The target was a metal-sensing transcriptional repressor from Cyanophyceae.

Target sequence: MNKSKELVENSLLSKNLPANPNHTHENEPAPHPHIHSEESLRSIINRLSRLEGHIRGIKTMVQESRPCPDVLVQIAAVRGALDRVARLILDEHLTECIGRAAQAGNIEVEIQELKAALDRFLP

Starting binder sequence: MTEEERLEFYAAYIRLYAENDDFLDIVTAAATADDEDEEDGGGYWNFDARMEAAWEYYEKHVLPNR

Here is the predicted structure of the unmutated complex.
Amino acid sequence: MNKSKELVENSLLSKNLPANPNHTHENEPAPHPHIHSEESLRSIINRLSRLEGHIRGIKTMVQESRPCPDVLVQIAAVRGALDRVARLILDEHLTECIGRAAQAGNIEVEIQELKAALDRFLP
Amino acid sequence: MTEEERLEFYAAYIRLYAENDDFLDIVTAAATADDEDEEDGGGYWNFDARMEAAWEYYEKHVLPNR
Repeated sequence: MNKSKELVENSLLSKNLPANPNHTHENEPAPHPHIHSEESLRSIINRLSRLEGHIRGIKTMVQESRPCPDVLVQIAAVRGALDRVARLILDEHLTECIGRAAQAGNIEVEIQELKAALDRFLP
Repeated sequence: MTEEERLEFYAAYIRLYAENDDFLDIVTAAATADDEDEEDGGGYWNFDARMEAAWEYYEKHVLPNR
């Protein structure tokens, strides 16, 4: 009759936020009409989807005993594409941080931290 | 083709694949073009067709600017 315990655990998965958030972070300024990073997200997802298939293809190349140089070129392409995806993700994050810093007035500190992370993460 | 020219092409291929969505689509479509619906990976990535499409793009868009 009552699966309350299982339901509660599953509800935690789906209802953590509405379970009376500690305060929805309303301290944050209201977002303006949101900047659409949908194009960036779509590009990131498309690149990741192509990488999934590309890696599957590399596996097949190895199973077919393709020459090692050919396989290595494809592996290098996958590595470069992953680095680019990581950079795109960091650029999105930087843009969001700049938007918030401009509203809060602490733009230079956040920019410096994000640029330092970008330089360490990607050449 | 010299080995240096081959390496330059591979460097461009890697960069274009990472940065250019149209190039990505072109070479992916070439790699999977000969199967009925390639989106399931049935073509397993025809490497030769991919690199031919990559070379044609490179020759048209990159080599003239060297």

All structures and outcomes described here came from computational prediction, not from experiment.

## Variant 1: D48E

With D48E, binding was expected to increase relative to the starting design. Asp48, in the binder's third helix, had formed a salt bridge with the target's Arg66, and Glu48 formed the same bridge. Glutamate carries its charge one carbon farther out, which may have made the pairing more comfortable, although the contacts alone did not explain the gain. The mutation was carried forward.

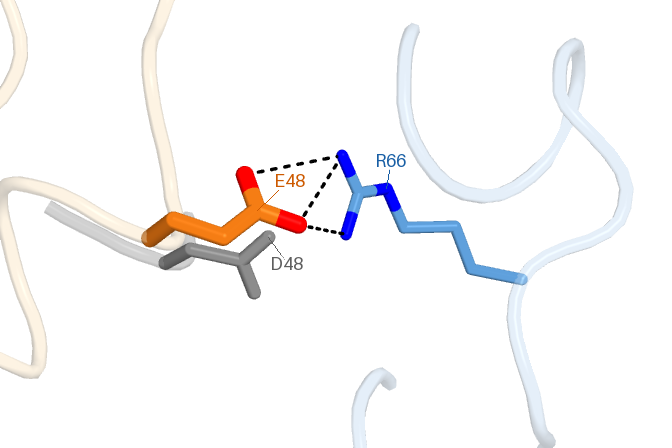
D48E is shown beside the target's Arg66, with the old side chain in gray, the new one in orange and target residues in blue. Dashes in these pictures mark polar contacts in a single prediction; some don't hold up in repeat predictions, and the text doesn't count them.

## Variant 2: R50Q

Judged against the best design so far, R50Q improved predicted binding. The binder's Arg50, also in helix 3, had rested against the target's His54, whereas Gln50 only grazed His54 and Gln74. Nearby, the binder's Phe47 gained contacts with target residues His54 and Ile58. Removing a positive charge may have helped against this arginine-rich surface, and the shorter side chain may have let Phe47 settle in. R50Q was kept.

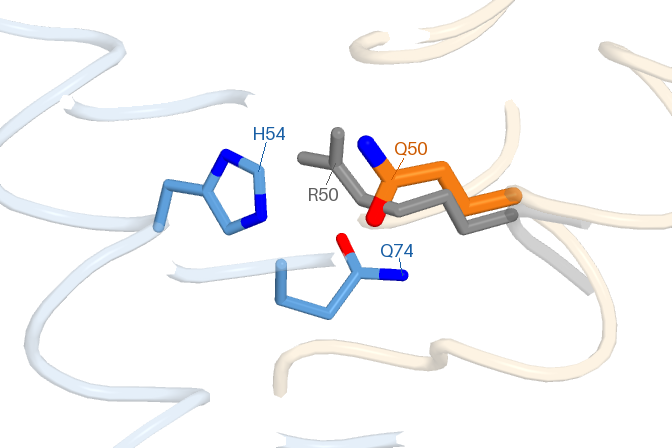
R50Q is shown with the target's His54 and Gln74.

## Variant 3: F47A and M51I

Together, F47A and M51I yielded a binder predicted to grip far less firmly than the best design so far. In helix 3, Phe47 had covered the target's His54, Gly57, Ile58, Met61 and Gln74, while Met51 had only brushed Gln74. The variant could not be placed reliably on the target, so its new contacts were unknown. Losing a large hydrophobic ring was a plausible cause, but the two mutations could not be separated. Neither was kept.

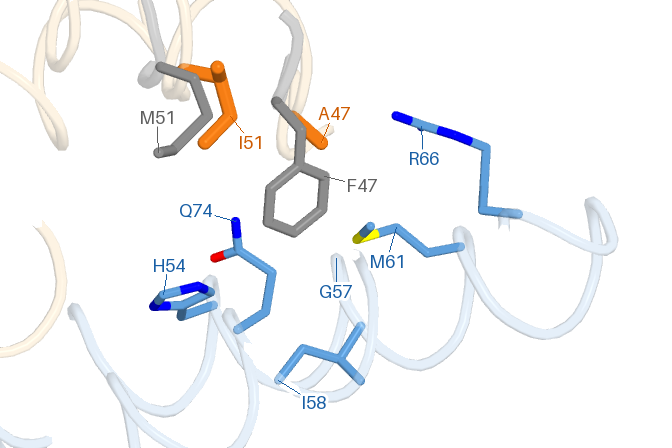
F47A and M51I are shown with the target's His54, Gly57, Ile58, Met61, Arg66 and Gln74.

## Variant 4: G43I

Once G43I was introduced, binding was expected to fall below that of the best design so far. Gly43, in the binder loop before helix 3, had made only glancing contact with the target's Arg56, and isoleucine did no more. The contacts therefore offered no explanation. Glycine can adopt backbone angles that a branched residue resists, so the loop may have needed that freedom. Gly43 stayed.

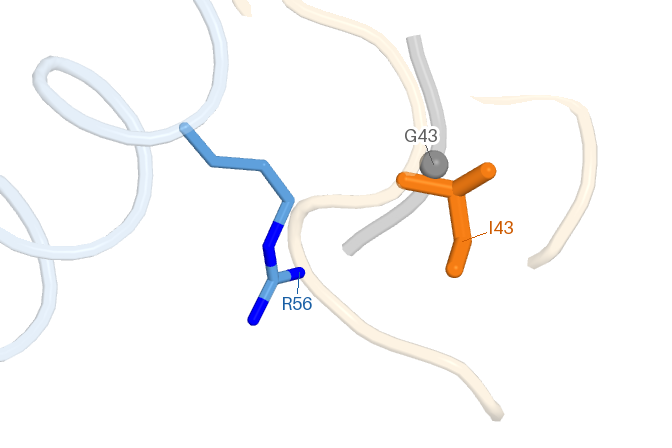
G43I is shown near the target's Arg56.

## Variant 5: T28L

Compared with the best design so far, T28L diminished predicted binding. Both threonine and leucine at this helix 2 position lay against the target's Arg50, but the binder's Ile14 lost its contact with the target's Ala77. The bulkier leucine may have nudged the binder out of position, loosening the fit elsewhere. Thr28 was retained.

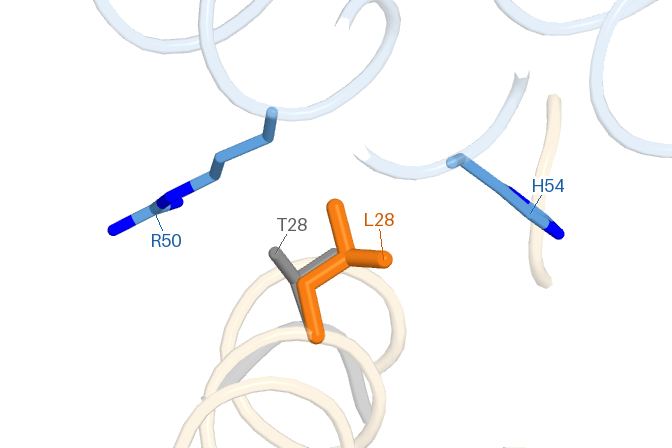
T28L is shown with the target's Arg50 and His54, with the old binder laid onto the new pose.

## Variant 6: I14V

I14V gave a binder predicted to hold the target about as firmly as the best design so far. Ile14, in helix 1, had sat against the target's Ala76 and Ala77, and valine reached both as well. Valine is one carbon smaller but similarly branched and hydrophobic, which was apparently enough for this patch of small side chains. With no clear gain, Ile14 stayed.

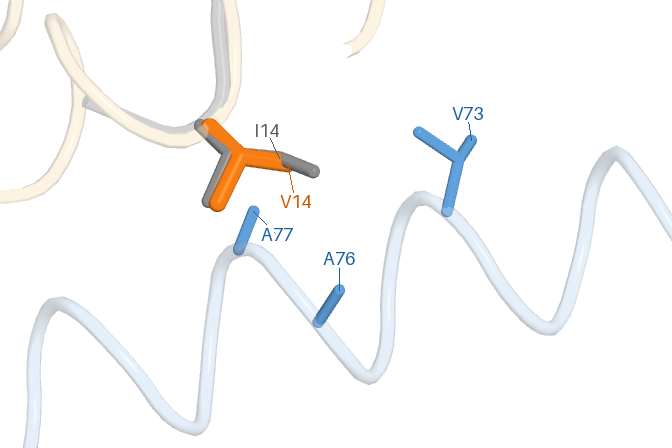
I14V is shown with the target's Val73, Ala76 and Ala77.

## Variant 7: A18V

With A18V, binding was expected to drop sharply relative to the best design so far. Ala18, in the binder's first helix, had lain against the target's Gly80, and valine kept that contact. Because glycine has no side chain, a neighboring helix can approach it very closely. Valine's extra methyl groups may have hindered that approach, though the contacts did not show it directly. The mutation was discarded.

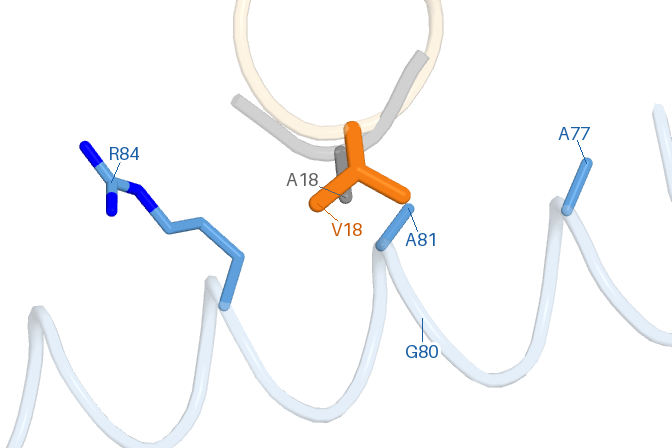
A18V is shown with the target's Ala77, Gly80, Ala81 and Arg84.

## Variant 8: Y17L

Measured against the predictions for the best design so far, Y17L weakened binding. Tyr17, in helix 1, had hydrogen-bonded to the target's His54 while its ring nestled against His54, Ala77 and Ala81. Leucine retained only the Ala77 contact. It has neither tyrosine's reach nor its hydroxyl, so hydrophobicity alone seemed insufficient here. Tyr17 was retained.

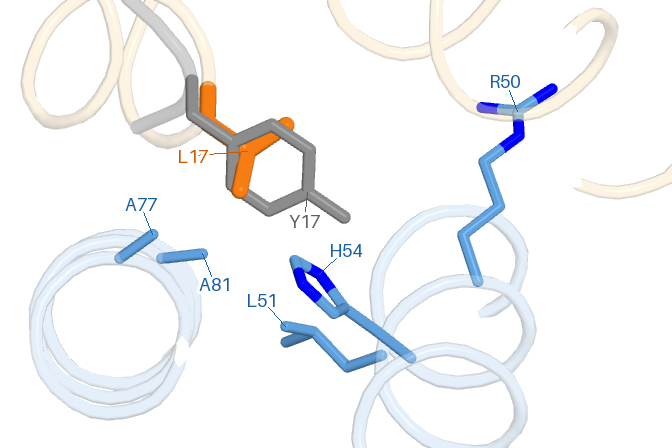
Y17L is shown with the target's Arg50, Leu51, His54, Ala77 and Ala81.

## Variant 9: T28I and M51W

The pairing of T28I and M51W produced a binder predicted to grip much more weakly than the best design so far. Thr28 in helix 2 had leaned on the target's Arg50, and Met51 in helix 3 had only skimmed the target's Gln74. No dependable bound arrangement emerged. Both replacements added bulk, and the earlier T28L result suggested that position 28 disliked it, but either mutation could have been responsible. Both were dropped.

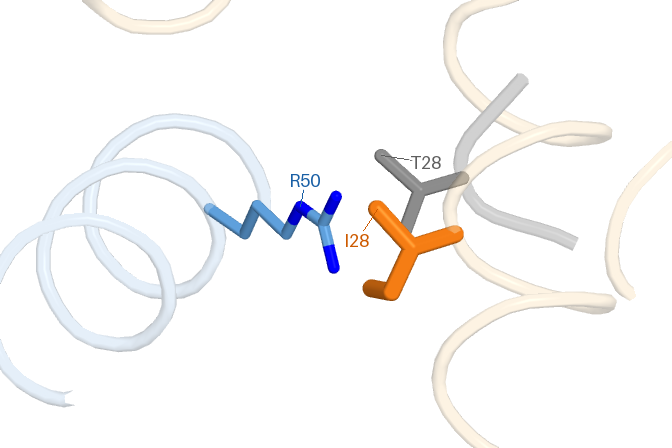
T28I is shown beside the target's Arg50.

## Variant 10: Y17W

After Y17W, binding was expected to be far weaker than for the best design so far. Binder Tyr17 had fitted against the target's His54, Ala77 and Ala81, with a hydrogen bond to His54, but the tryptophan variant had no trustworthy placement. Its wider ring may not have fitted, and it lacks tyrosine's hydroxyl. Taken with Y17L, this suggested a need for a particular shape and polar tip. Tyr17 again stayed.

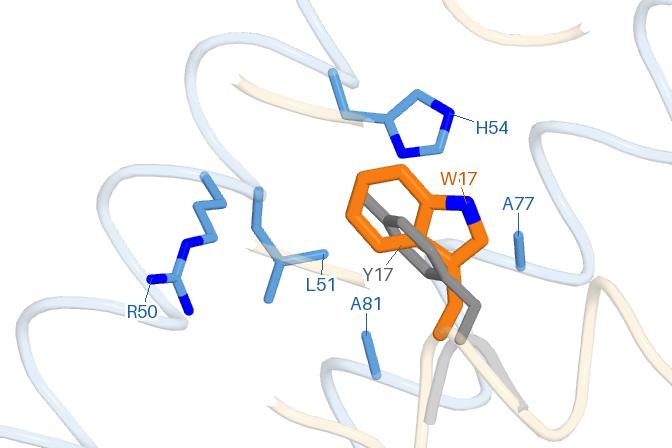
Y17W is shown with the target's Arg50, Leu51, His54, Ala77 and Ala81.

## Variant 11: D21E

Judged against the best design so far, D21E left predicted binding essentially unchanged. Asp21, in the binder's second helix, had formed a salt bridge with the target's Arg47. Glutamate preserved it and added a hydrogen bond to the target's Ser43. An extra polar contact need not help, since it can merely replace a bond to water and must restrain a more flexible side chain. Asp21 was kept.

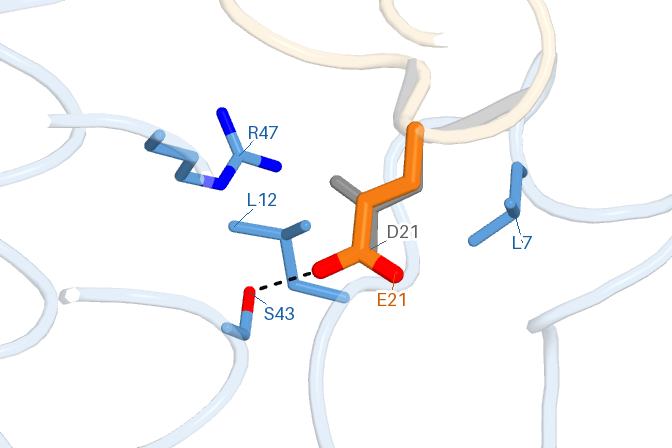
D21E is shown with the target's Leu7, Leu12, Ser43 and Arg47, with the old binder laid onto the new pose.

## Variant 12: F47M

F47M yielded a binder predicted to grip more firmly than the best design so far. Methionine kept phenylalanine's contacts with the target's His54, Gly57, Met61 and Gln74, giving up only Ile58. In the adjoining binder loop, Gly43 gained a backbone hydrogen bond to the target's Arg56, and Trp45 came to rest on the target's Arg50. A flexible hydrophobic chain may have filled the site while letting the loop draw closer than the rigid ring had allowed. F47M was carried forward.

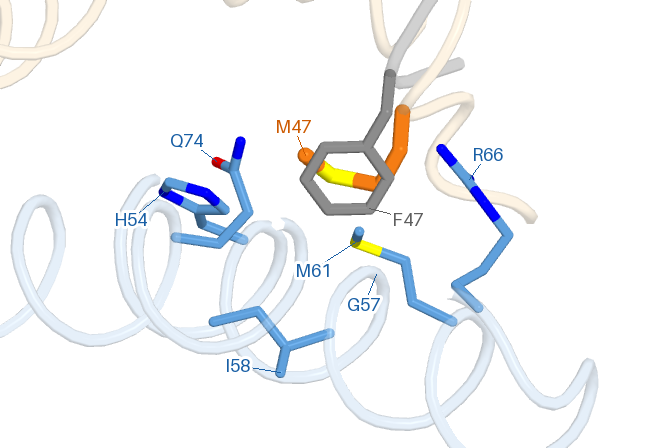
F47M is shown with the target's His54, Gly57, Ile58, Met61, Arg66 and Gln74.

## Variant 13: W45Q

With W45Q, binding was expected to fall steeply relative to the best design so far. Trp45, in the binder loop, had spread across the target's Arg50, Gly53, His54 and Gly57. Glutamine still touched Gly53 and His54 and hydrogen-bonded to the His54 backbone, but lost Arg50 and Gly57. The binder's Leu24 also gained contact with the target's Arg47. These additions apparently could not replace a broad ring lying on the flat surface that glycines leave on a helix. Trp45 remained.

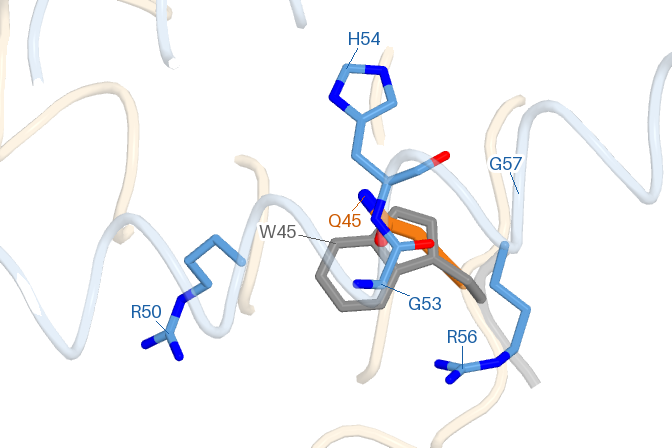
W45Q is shown with the target's Arg50, Gly53, His54, Arg56 and Gly57.

## Variant 14: Q50M and Y57W

Relative to the best design so far, Q50M and Y57W together improved predicted binding. In that design, the binder's Gln50 had been hydrogen-bonded to the target's His54, and Met50 instead made a packing contact with it. Position 57, farther along helix 3, had no consistent target contact as either tyrosine or tryptophan. The binder's Ile14 gained contact with the target's Val73, while Trp45 lost the target's Arg50.

Methionine may have offered uncharged packing against His54, and Trp57 may have acted through the binder's own fold, but neither could be credited alone. Both were carried forward.

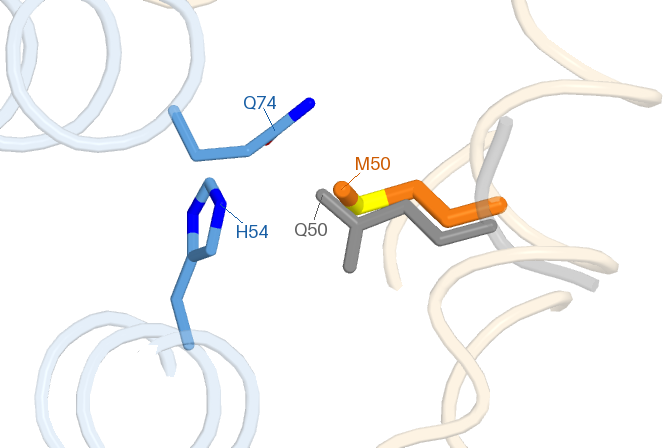
Q50M is shown with the target's His54 and Gln74.

## Variant 15: Y17A

Y17A gave a binder predicted to hold less firmly than the best design so far. Alanine lost tyrosine's hydrogen bond and packing with the target's His54 and only grazed Ala77 and Ala81. The binder's Tyr13 picked up a hydrogen bond to His54, but Ile14 lost the target's Val73 and Thr28 lost the target's Arg50. Alanine was less damaging than tryptophan had been, albeit in a different background, hinting that a gap was easier to tolerate than excess bulk. Tyr17 was retained.

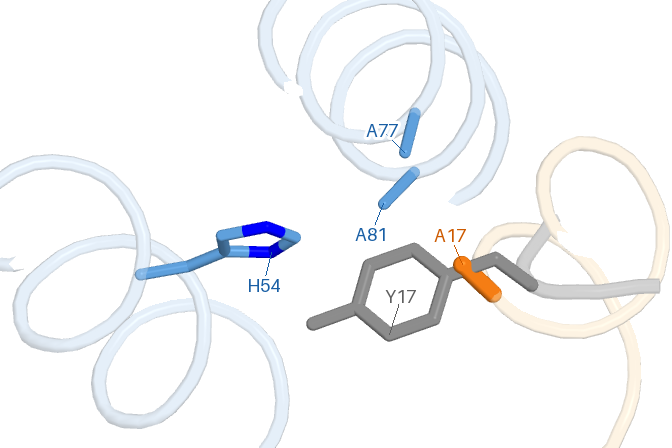
Y17A is shown with the target's His54, Ala77 and Ala81.

## Variant 16: D25N

With D25N, binding was expected to stay about level with the best design so far. Asp25, in binder helix 2, had formed a salt bridge with the target's Arg50, and asparagine made a hydrogen bond to it instead. A neutral polar partner of similar size seemed sufficient for this arginine. Asp25 stayed, since nothing was clearly gained.

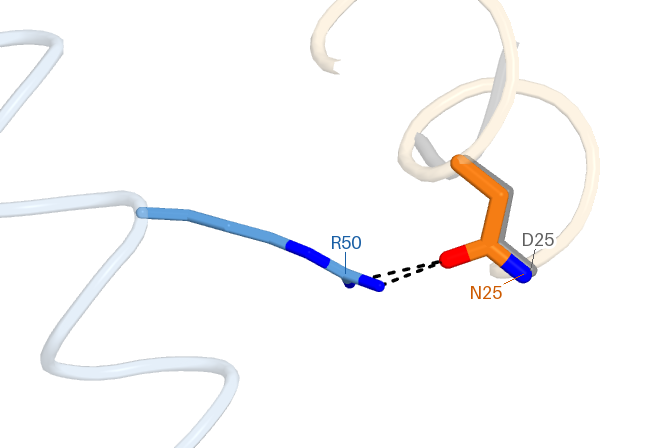
D25N is shown beside the target's Arg50.

## Variant 17: I14A and M51L

Judged against the best design so far, I14A and M51L greatly diminished predicted binding. Ile14 in helix 1 had covered the target's Val73, Ala76 and Ala77, whereas alanine reached only Ala76. Leu51, like Met51, merely brushed the target's Gln74, and the binder's Tyr10 gained a hydrogen bond to the target's Asp70. Lost hydrophobic packing at position 14 was a plausible cause. However, every variant that replaced Met51 fared much worse, always alongside another mutation, so its role remained unresolved. Neither mutation was kept.

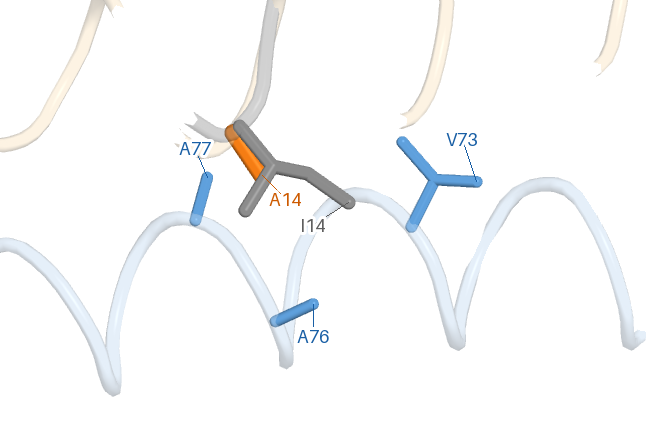
I14A is shown with the target's Val73, Ala76 and Ala77.

## The final design and the target's preferences

The best design overall was variant 14, which differed from the start by F47M, D48E, R50M and Y57W. It was predicted to bind far better than the starting design, with a confidently modelled interface.

Final binder sequence: MTEEERLEFYAAYIRLYAENDDFLDIVTAAATADDEDEEDGGGYWNMEAMMEAAWEWYEKHVLPNR

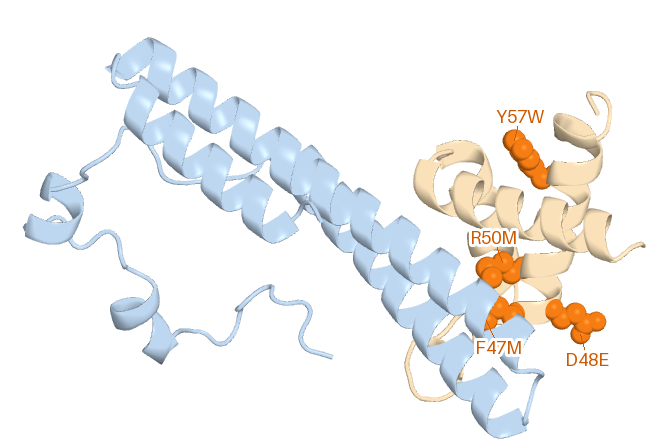
The final complex is shown with the target in pale blue, the binder in pale orange and the side chains that differ from the start as orange spheres.

On the target helix bearing Val73, Ala76, Ala77, Gly80 and Ala81, the predictions favored a close fit from binder helix 1. This meant a branched hydrophobic residue at 14, a small alanine at 18, and tyrosine at 17 reaching across to the target's His54. Binder residues Tyr10 and Tyr13 added packing on Val73, with Tyr13 also hydrogen-bonding to Gln74, though neither was varied.

Around the target's Gly53, His54, Gly57 and Met61, the predictions favored a broad ring at binder position 45, flexible methionine at 47, an uncharged residue at 50 and glycine in the loop at 43. The target's Arg47 accepted either acidic residue at binder position 21, and its Arg50 accepted aspartate or asparagine at 25. Glutamate was preferred at binder position 48, although its salt bridge to the target's Arg66 was not among the final contacts.

The predictions argued against added bulk at binder positions 18, 28 and 43, against replacing Tyr17, and against trading Trp45 for a smaller polar residue. Stripping position 14 or 47 to alanine and replacing Met51 also looked risky, but those changes were only tried in pairs.